The target is FlbY, a flagellar basal-body protein from Alphaproteobacteria. Its binding site is a long, mostly helical surface where hydrophobic patches are mixed with polar and charged side chains.

Target sequence: MTELAARNGAERAEALLRLTARLTELIRSETQMFQRRRPQDAVALQDEKSKLANIYRSEVARARSEPTRFAGAPAPLKNTLREATVSFHAALAENSRAVTAMKVITEGVVRAIAEEAERQRSTGHGYGPGAAQRPQQTRGLSIALNQTA

Starting minibinder, 63 residues: NELERMMAELKKKFAARDAAGEEVTDELLIEGFTVGLARLKENPRKINEMLEKALGVKPAKIQ

Predicted structure:
């Protein structure tokens, strides 16, 4: 499923319009999930988003290499596709901002956990029995923070 | 930033043709698709990595 099924330029434009609209819908949903501080909800979207993104990449490559790919598509259809493309651009810009905000929040939480763990080590935590049983989550977050610093 | 400038320039080209009552050209459409693709590819792996690191779990088990 690496390309859209279409037999002429009008059908190709219609198929690309539907693909663009679906990608826009997925991107807007993802953005809302990040804005509501529920990034876990976005996990379910990633497989379809990736699949459709691969199809979009293939279709853009074909459009760039085939000058007549949309020949025969009526002007109103091409204008609708243009408008959908502008909407897609806007959705992607908003999504980029939402991802950046979530990344900042996530990195702040990881940093706070790492600082607390370091404070516990500095107060002689290493002398106490059972220090080796630190939660697995705390260990993983400390490693991630080191990679981001 | 480069992509934001490219998008802004493309929007101006679309608006100018719209205001003049001119048909959108296939070349301009394809330019629009190209910028969209570049933007679409910007963060996909960053999102996946952020989700896995922040949540500590696989996607299939999160509500």
């Amino acid at each position: 499923m690496t390309e859209l099924a279409a037999r002429n330029g009008a059908e190709r434009a219609e198929a690309l319009l539907r693909l663009t609209a679906r990608l826009t819908e997925l991107i807007r949903s993802e953005t809302q999930m990040f804005q509501r501080r529920r990034p876990q909800d976005a996990v379910a979207l990633q497989d379809e988003k990736s699949k459709l993104a691969n199809i979009y990449r293939s279709e853009v490559a074909r459009a760039r290499s085939e000058p007549t790919r949309f020949a025969g598509a009526p002007a109103p259809l091409k204008n609708t596709l243009r408008e959908a493309t502008v909407s897609f651009h806007a959705a992607l810009a908003e999504n980029s901002r939402a991802v950046t905000a979530m990344k900042v929040i996530t990195e702040g939480v990881v940093r706070a956990i790492a600082e607390e763990a370091e404070r516990q080590r500095s107060t002689g935590h290493g002398y106490g029995p059972g220090a080796a049983q630190r939660p697995q989550q705390t260990r993983g977050l400390s490693i991630a923070l080191n990679q981001t610093a | 930033n480069e992509l934001e400038r490219m998008m802004a320039e493309l929007k101006k080209k679309f608006a100018a043709r719209d205001a003049a009552g001119e048909e959108v050209t296939d070349e301009l459409l394809i330019e629009g698709f190209t910028v969209g693709l570049a933007r679409l590819k910007e963060n996909p792996r960053k999102i996946n990595e952020m989700l896995e690191k922040a949540l500590g779990v696989k996607p299939a088990k999160i509500q």

The binder's second helix makes most of the contacts, with help from the first helix and the loop between them. All structures and binding changes here come from computational prediction, not measurement. Each variant is compared with the template, meaning the best design up to that point.

## Variant 1: Ile30→Met

There is reason to expect that Ile30→Met makes binding much weaker. In the template, this second-helix isoleucine rests against the target's Ala63 and Arg64. The mutant cannot be placed reliably, so its contacts are unknown, but a compact branched side chain may suit the spot better than a long, flexible one.

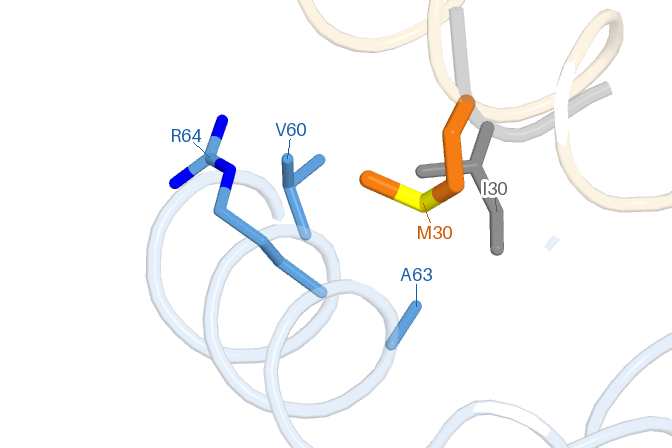
Ile30→Met, with the old side chain gray, the new one orange, and target residues Val60, Ala63 and Arg64 blue. Dashes in these pictures mark polar contacts in a single prediction; the text counts only contacts that most of the models share.

## Variant 2: Ala54→Tyr

The modeled complex suggests that Ala54→Tyr leaves binding essentially unchanged. Late in the second helix, alanine only grazes target Thr106, whereas tyrosine lies against Thr106, Glu107 and Val110 and hydrogen-bonds to Glu107. Binder Leu55 gains target Leu141, while binder Leu51 loses target Pro39. The added contact brings no clear benefit, so alanine stays.

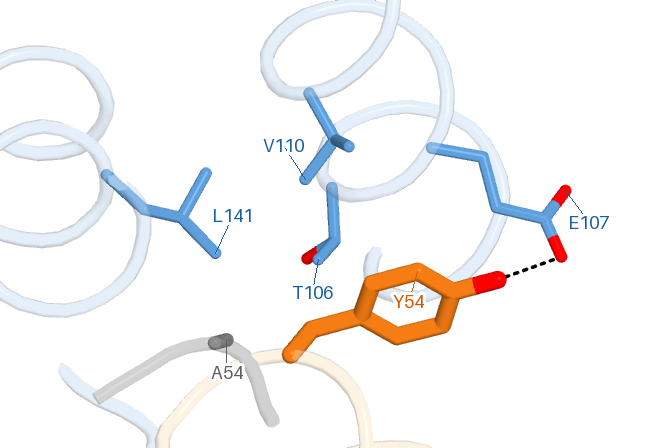
Ala54→Tyr beside target Thr106, Glu107, Val110 and Leu141.

## Variant 3: Ile30→Trp + Phe33→Met

With Ile30→Trp + Phe33→Met in place, predicted binding is far weaker than the template's. Binder Phe33 normally sits among the target's hydrophobic Leu16, Val60, Phe70 and Leu81, one helical turn from binder Ile30. No dependable complex emerges. Crowding by tryptophan, loss of the phenyl ring, or both could be responsible.

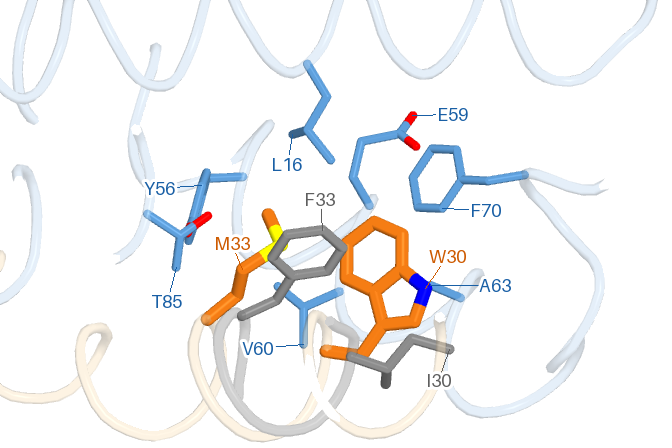
Ile30→Trp + Phe33→Met among target residues including Leu16, Val60, Ala63 and Phe70.

## Variant 4: Leu29→Ile

Leu29→Ile can be expected to weaken binding. The leucine, early in the second helix, contacts target Lys78, Leu81 and Arg82, while the mutant's placement is too uncertain to interpret. Since the two side chains are isomers, shape is a likely cause: isoleucine branches closer to the backbone.

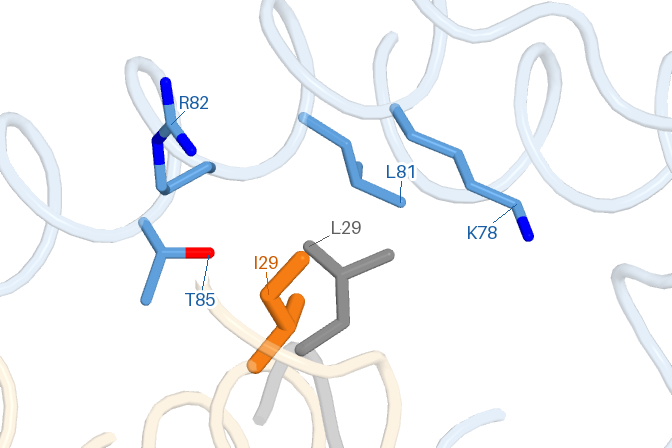
Leu29→Ile with target Lys78, Leu81, Arg82 and Thr85.

## Variant 5: Pro44→Gln

The model suggests that Pro44→Gln tightens binding greatly. Proline makes no consistent target contact, but glutamine hydrogen-bonds to target Gln46 and Lys49. Nearby, binder Arg39 gains a hydrogen bond to target Ser96, and binder Asn43 touches that serine and bonds to the backbone of target Leu92.

Proline lacks the backbone NH that a helix uses for hydrogen bonding, so replacing it may also help the second helix settle. This variant becomes the template.

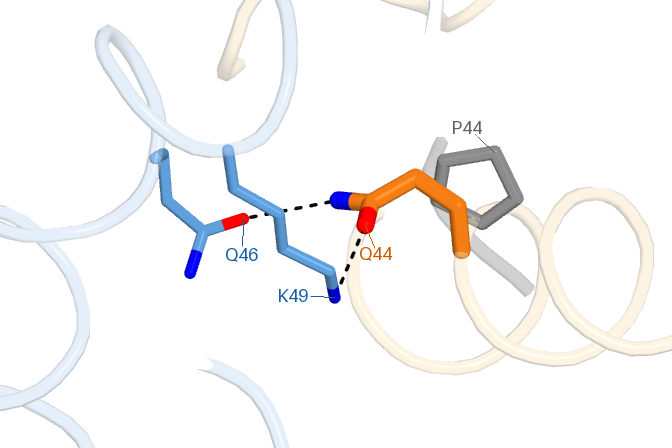
Pro44→Gln with target Gln46 and Lys49.

## Variant 6: Lys46→Arg + Leu51→Ser

With Lys46→Arg + Leu51→Ser, computed binding is weaker. Arginine keeps lysine's contacts with target Ser96 and Val99, adding hydrogen bonds to Thr100 and the Ser96 backbone. Serine gives up leucine's packing against target Pro39 and Gln46, and binder Met50 and Leu55 lose target Pro39 and Gln40, respectively. Lost packing plausibly outweighs the new bonds, though neither mutation is tested alone.

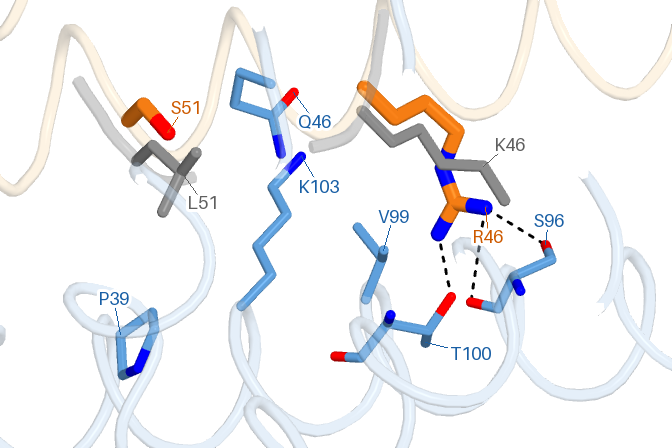
Lys46→Arg + Leu51→Ser with target residues including Pro39, Gln46, Ser96 and Thr100.

## Variant 7: Val24→Asn + Lys46→Tyr

Expect weaker binding from Val24→Asn + Lys46→Tyr. In the binder's loop, valine leans on target Lys78 and Arg82, while asparagine only brushes Asn79 and Arg82. Tyrosine keeps target Val99 but drops the hydrogen bond to Ser96. New backbone hydrogen bonds elsewhere, to target His89 and Arg57, apparently fail to compensate. This pair alone cannot tell us which mutation costs more.

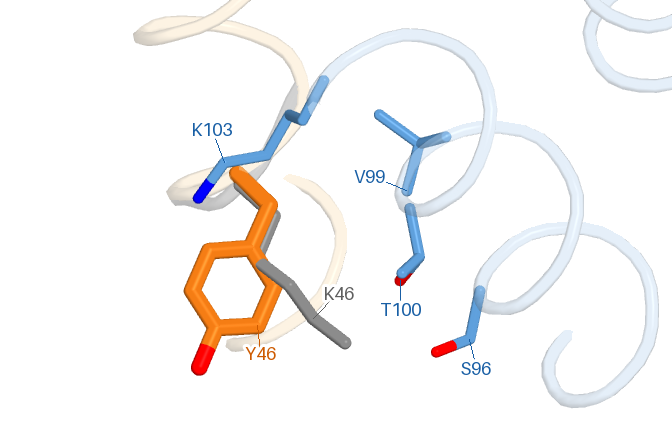
Lys46→Tyr near target Ser96, Val99, Thr100 and Lys103.

## Variant 8: Arg39→Val

The modeled complex points to tighter binding with Arg39→Val. Both side chains contact target Leu92 from the middle of the second helix. Valine forfeits the hydrogen bond to target Ser96, and binder Glu23 loses target Ala75, so the contacts do not explain the gain. Perhaps a small nonpolar group is cheaper to hold against leucine than a flexible, charged one. Val39 is carried forward.

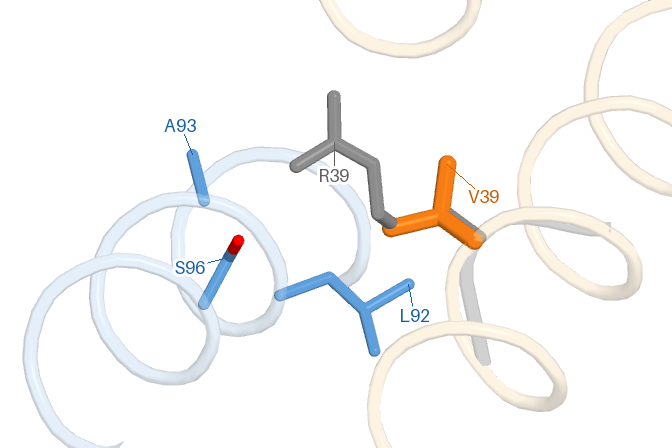
Arg39→Val beside target Leu92, Ala93 and Ser96.

## Variant 9: Leu10→Val + Asp18→Glu

With Leu10→Val + Asp18→Glu in the first helix, predicted binding is stronger. Valine settles against target His89, which leucine hardly reached, and glutamate just reaches target Arg82, where aspartate had no lasting contact. Binder Glu23 regains target Ala75, while binder Thr34 loses a hydrogen bond to target Arg64. Closer packing and charge attraction could each contribute, and both mutations join the template.

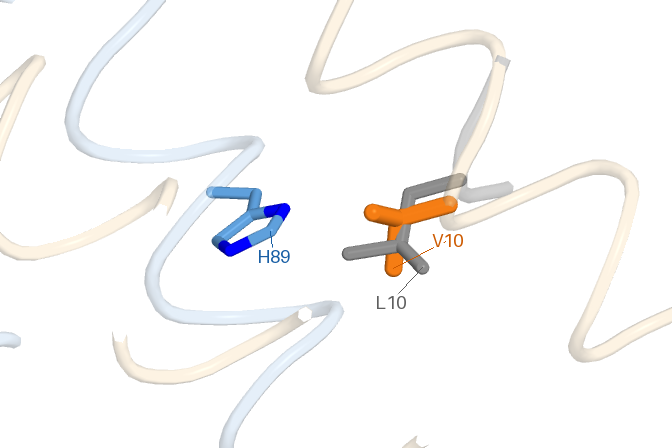
Leu10→Val next to target His89.

## Variant 10: Gly32→Ala

There is reason to expect that Gly32→Ala makes binding neither stronger nor weaker. The hydrogen bond to target His89 comes from the binder's backbone and survives the added methyl group. Binder Phe33 picks up target Thr85, while binder Glu23 loses target Ala75. The template keeps glycine.

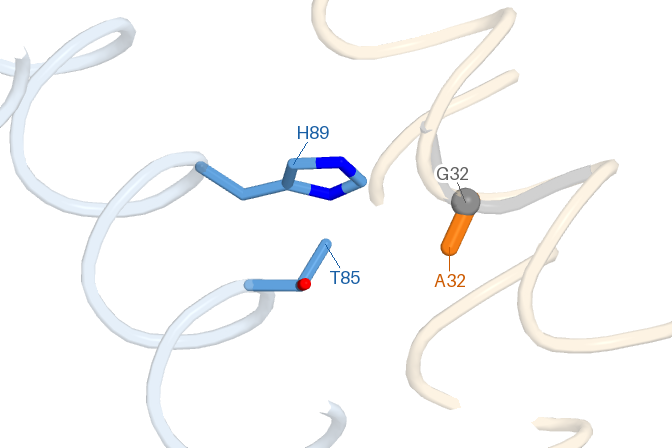
Gly32→Ala with target Thr85 and His89.

## Variant 11: Glu49→Arg

The model suggests that Glu49→Arg does not appreciably change binding. Reversing this second-helix charge removes a salt bridge to target Lys103, and arginine finds no stable partner. The bridge may be worth little, as is common where water competes for the charges.

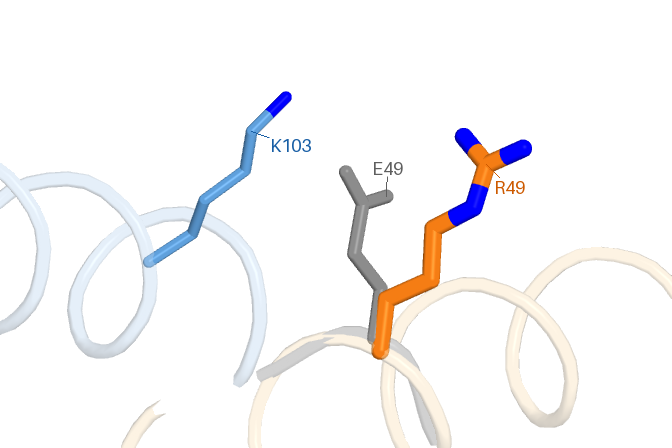
Glu49→Arg near target Lys103.

## Variant 12: Gly36→Ala

With Gly36→Ala in place, computed binding is about the same. Glycine skims target Phe88, His89 and Leu92, whereas alanine's methyl group meets the rings of Tyr56 and Phe88. There seems to be room for a small side chain, but filling it earns no place in the template.

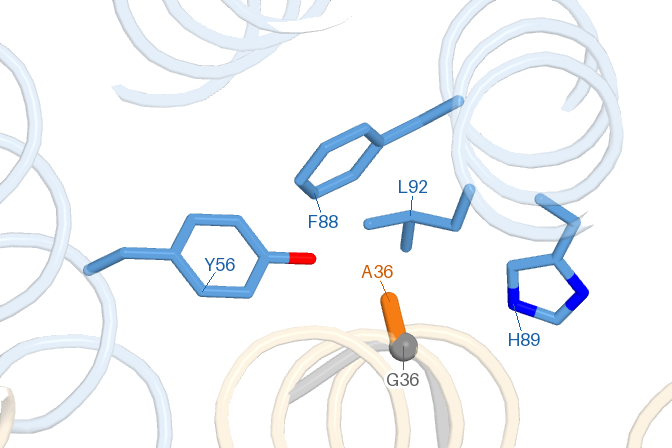
Gly36→Ala among target Tyr56, Phe88, His89 and Leu92.

## Variant 13: Lys46→Tyr

Lys46→Tyr alone is expected to leave binding much as it is. Tyrosine preserves the packing against target Val99 and Lys103 while losing the hydrogen bond to Ser96. That makes Val24→Asn the likelier cause of the decline in variant 7, although the template has changed since then.

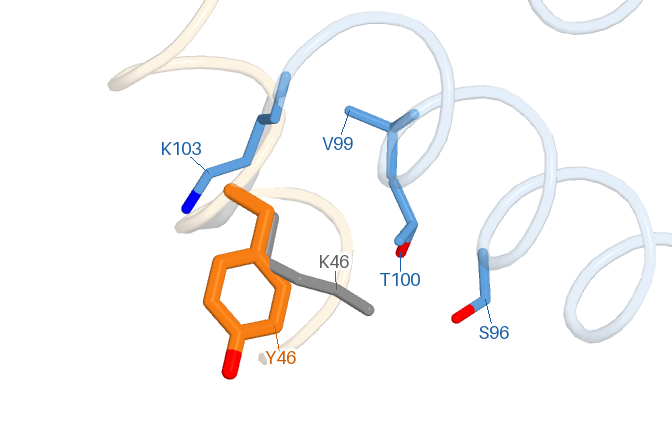
Lys46→Tyr with target Ser96, Val99, Thr100 and Lys103.

## Variant 14: Met50→Val

The modeled complex shows no real change in binding for Met50→Val. Methionine spans target Phe34, Pro39, Val99, Met102 and Lys103, and the shorter valine retains only Met102 and Lys103. Binder Val57 gains target Val43, perhaps offsetting the loss, while binder Glu49 ends up near the like-charged target Glu107.

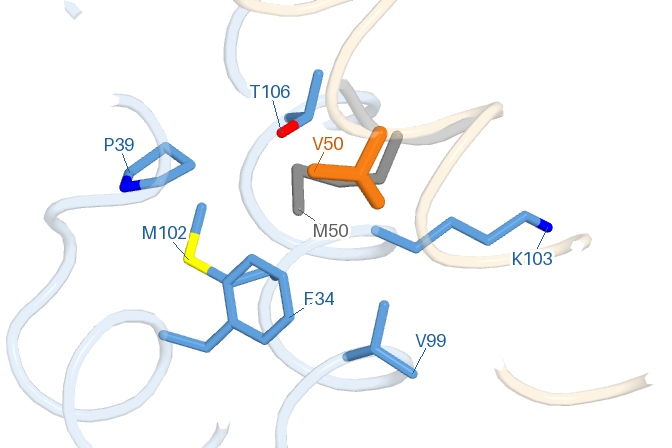
Met50→Val with target residues including Phe34, Pro39, Met102 and Lys103.

## Variant 15: Asn43→Glu

With Asn43→Glu, predicted binding roughly matches the template's. Asparagine hydrogen-bonds to target Asn95 and the Leu92 backbone, whereas glutamate bonds to Ser96, which both residues touch. Binder Leu40 gains target Phe88, and binder Lys46 and Met50 lose target Val99. One polar arrangement appears to substitute for another.

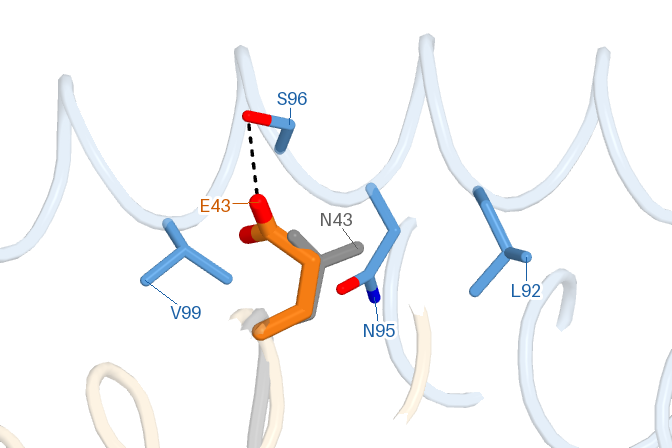
Asn43→Glu beside target Leu92, Asn95, Ser96 and Val99.

## Variant 16: Val24→Ala

Expect little change in binding from Val24→Ala. Alanine loses the loop's packing against target Lys78 and only grazes Arg82. Valine's contacts therefore look dispensable, and any penalty from asparagine in variant 7 may instead reflect its polarity or backbone preferences.

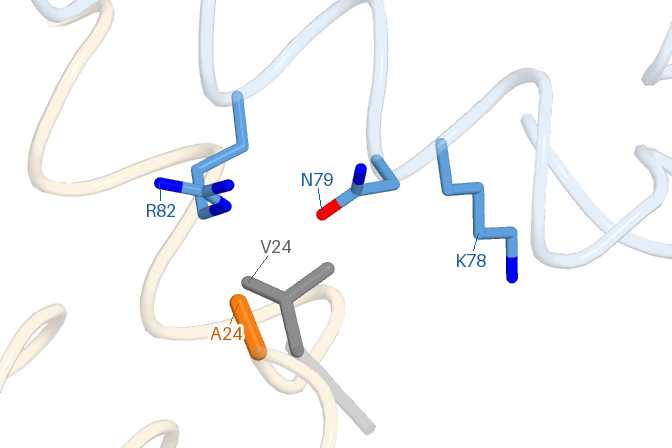
Val24→Ala near target Lys78, Asn79 and Arg82.

## Variant 17: Met50→Leu

The model suggests that Met50→Leu neither tightens nor loosens binding. Leucine keeps target Phe34, Val99, Met102 and Lys103 but misses Pro39, and binder Lys53 loses its salt bridge to target Glu107. Together with the valine result, this implies a patch that accepts several hydrophobic shapes.

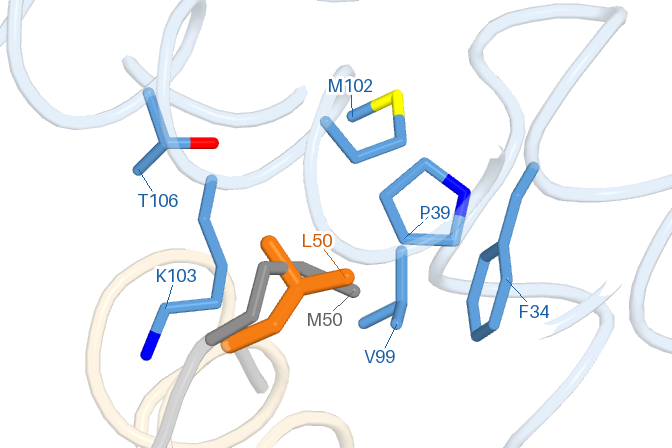
Met50→Leu with target residues including Phe34, Val99, Met102 and Lys103.

## Variant 18: Phe33→Leu

With Phe33→Leu in place, computed binding stays about level. Leucine still reaches target Leu16 and Phe70, though not Val60 or Leu81, and binder Gly36 gains a backbone hydrogen bond to target His89. An aromatic ring seems optional here, which casts suspicion on Ile30→Trp in variant 3 without clearing Phe33→Met.

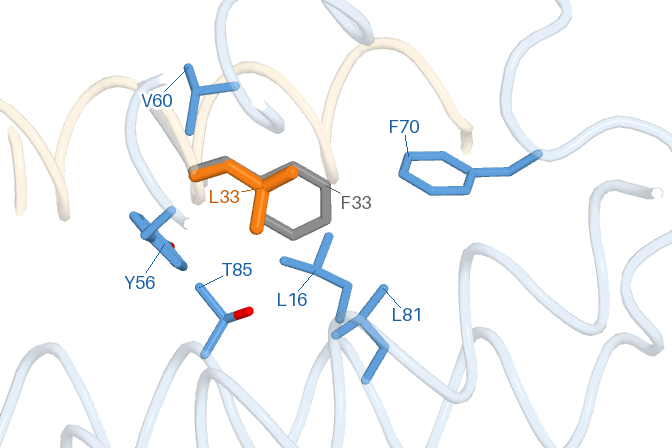
Phe33→Leu among target residues including Leu16, Val60, Phe70 and Leu81.

## The best design and what the target favors

The best design is variant 9, which carries Leu10→Val + Asp18→Glu + Arg39→Val + Pro44→Gln. Its interface is modeled with confidence, and it is predicted to bind far better than the start.

Final sequence: NELERMMAEVKKKFAAREAAGEEVTDELLIEGFTVGLAVLKENQRKINEMLEKALGVKPAKIQ

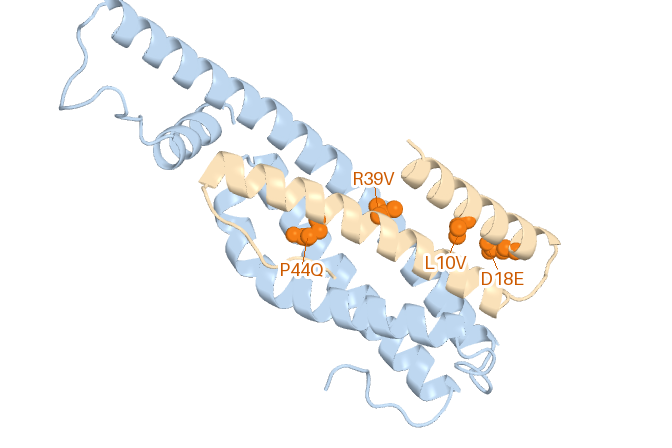
The final complex, with the target pale blue, the binder pale orange, and side chains that differ from the start as orange spheres.

The predictions favor a long helix that lays binder Leu29, Ile30, Phe33, Leu37 and Leu40 along the target, followed by Ile47, Met50 and Leu51 around target Phe34, Pro39 and Val99. Midway, they prefer a compact valine at binder position 39 and a glutamine at 44 that hydrogen-bonds to target Gln46 and Lys49. In the first helix, Val10 and Glu18 are favored as a pair.

Other binder positions are more forgiving: 33 accepts leucine, 50 accepts leucine or valine, and 24, 32 and 36 accept alanine. The polar contacts at 43, 46 and 49 can each be altered at little predicted cost. The models argue against proline at 44, methionine at 30 and isoleucine at 29. With less certainty, because these mutations came in pairs, they also disfavor bulky tryptophan at 30 and small polar residues at 24 and 51.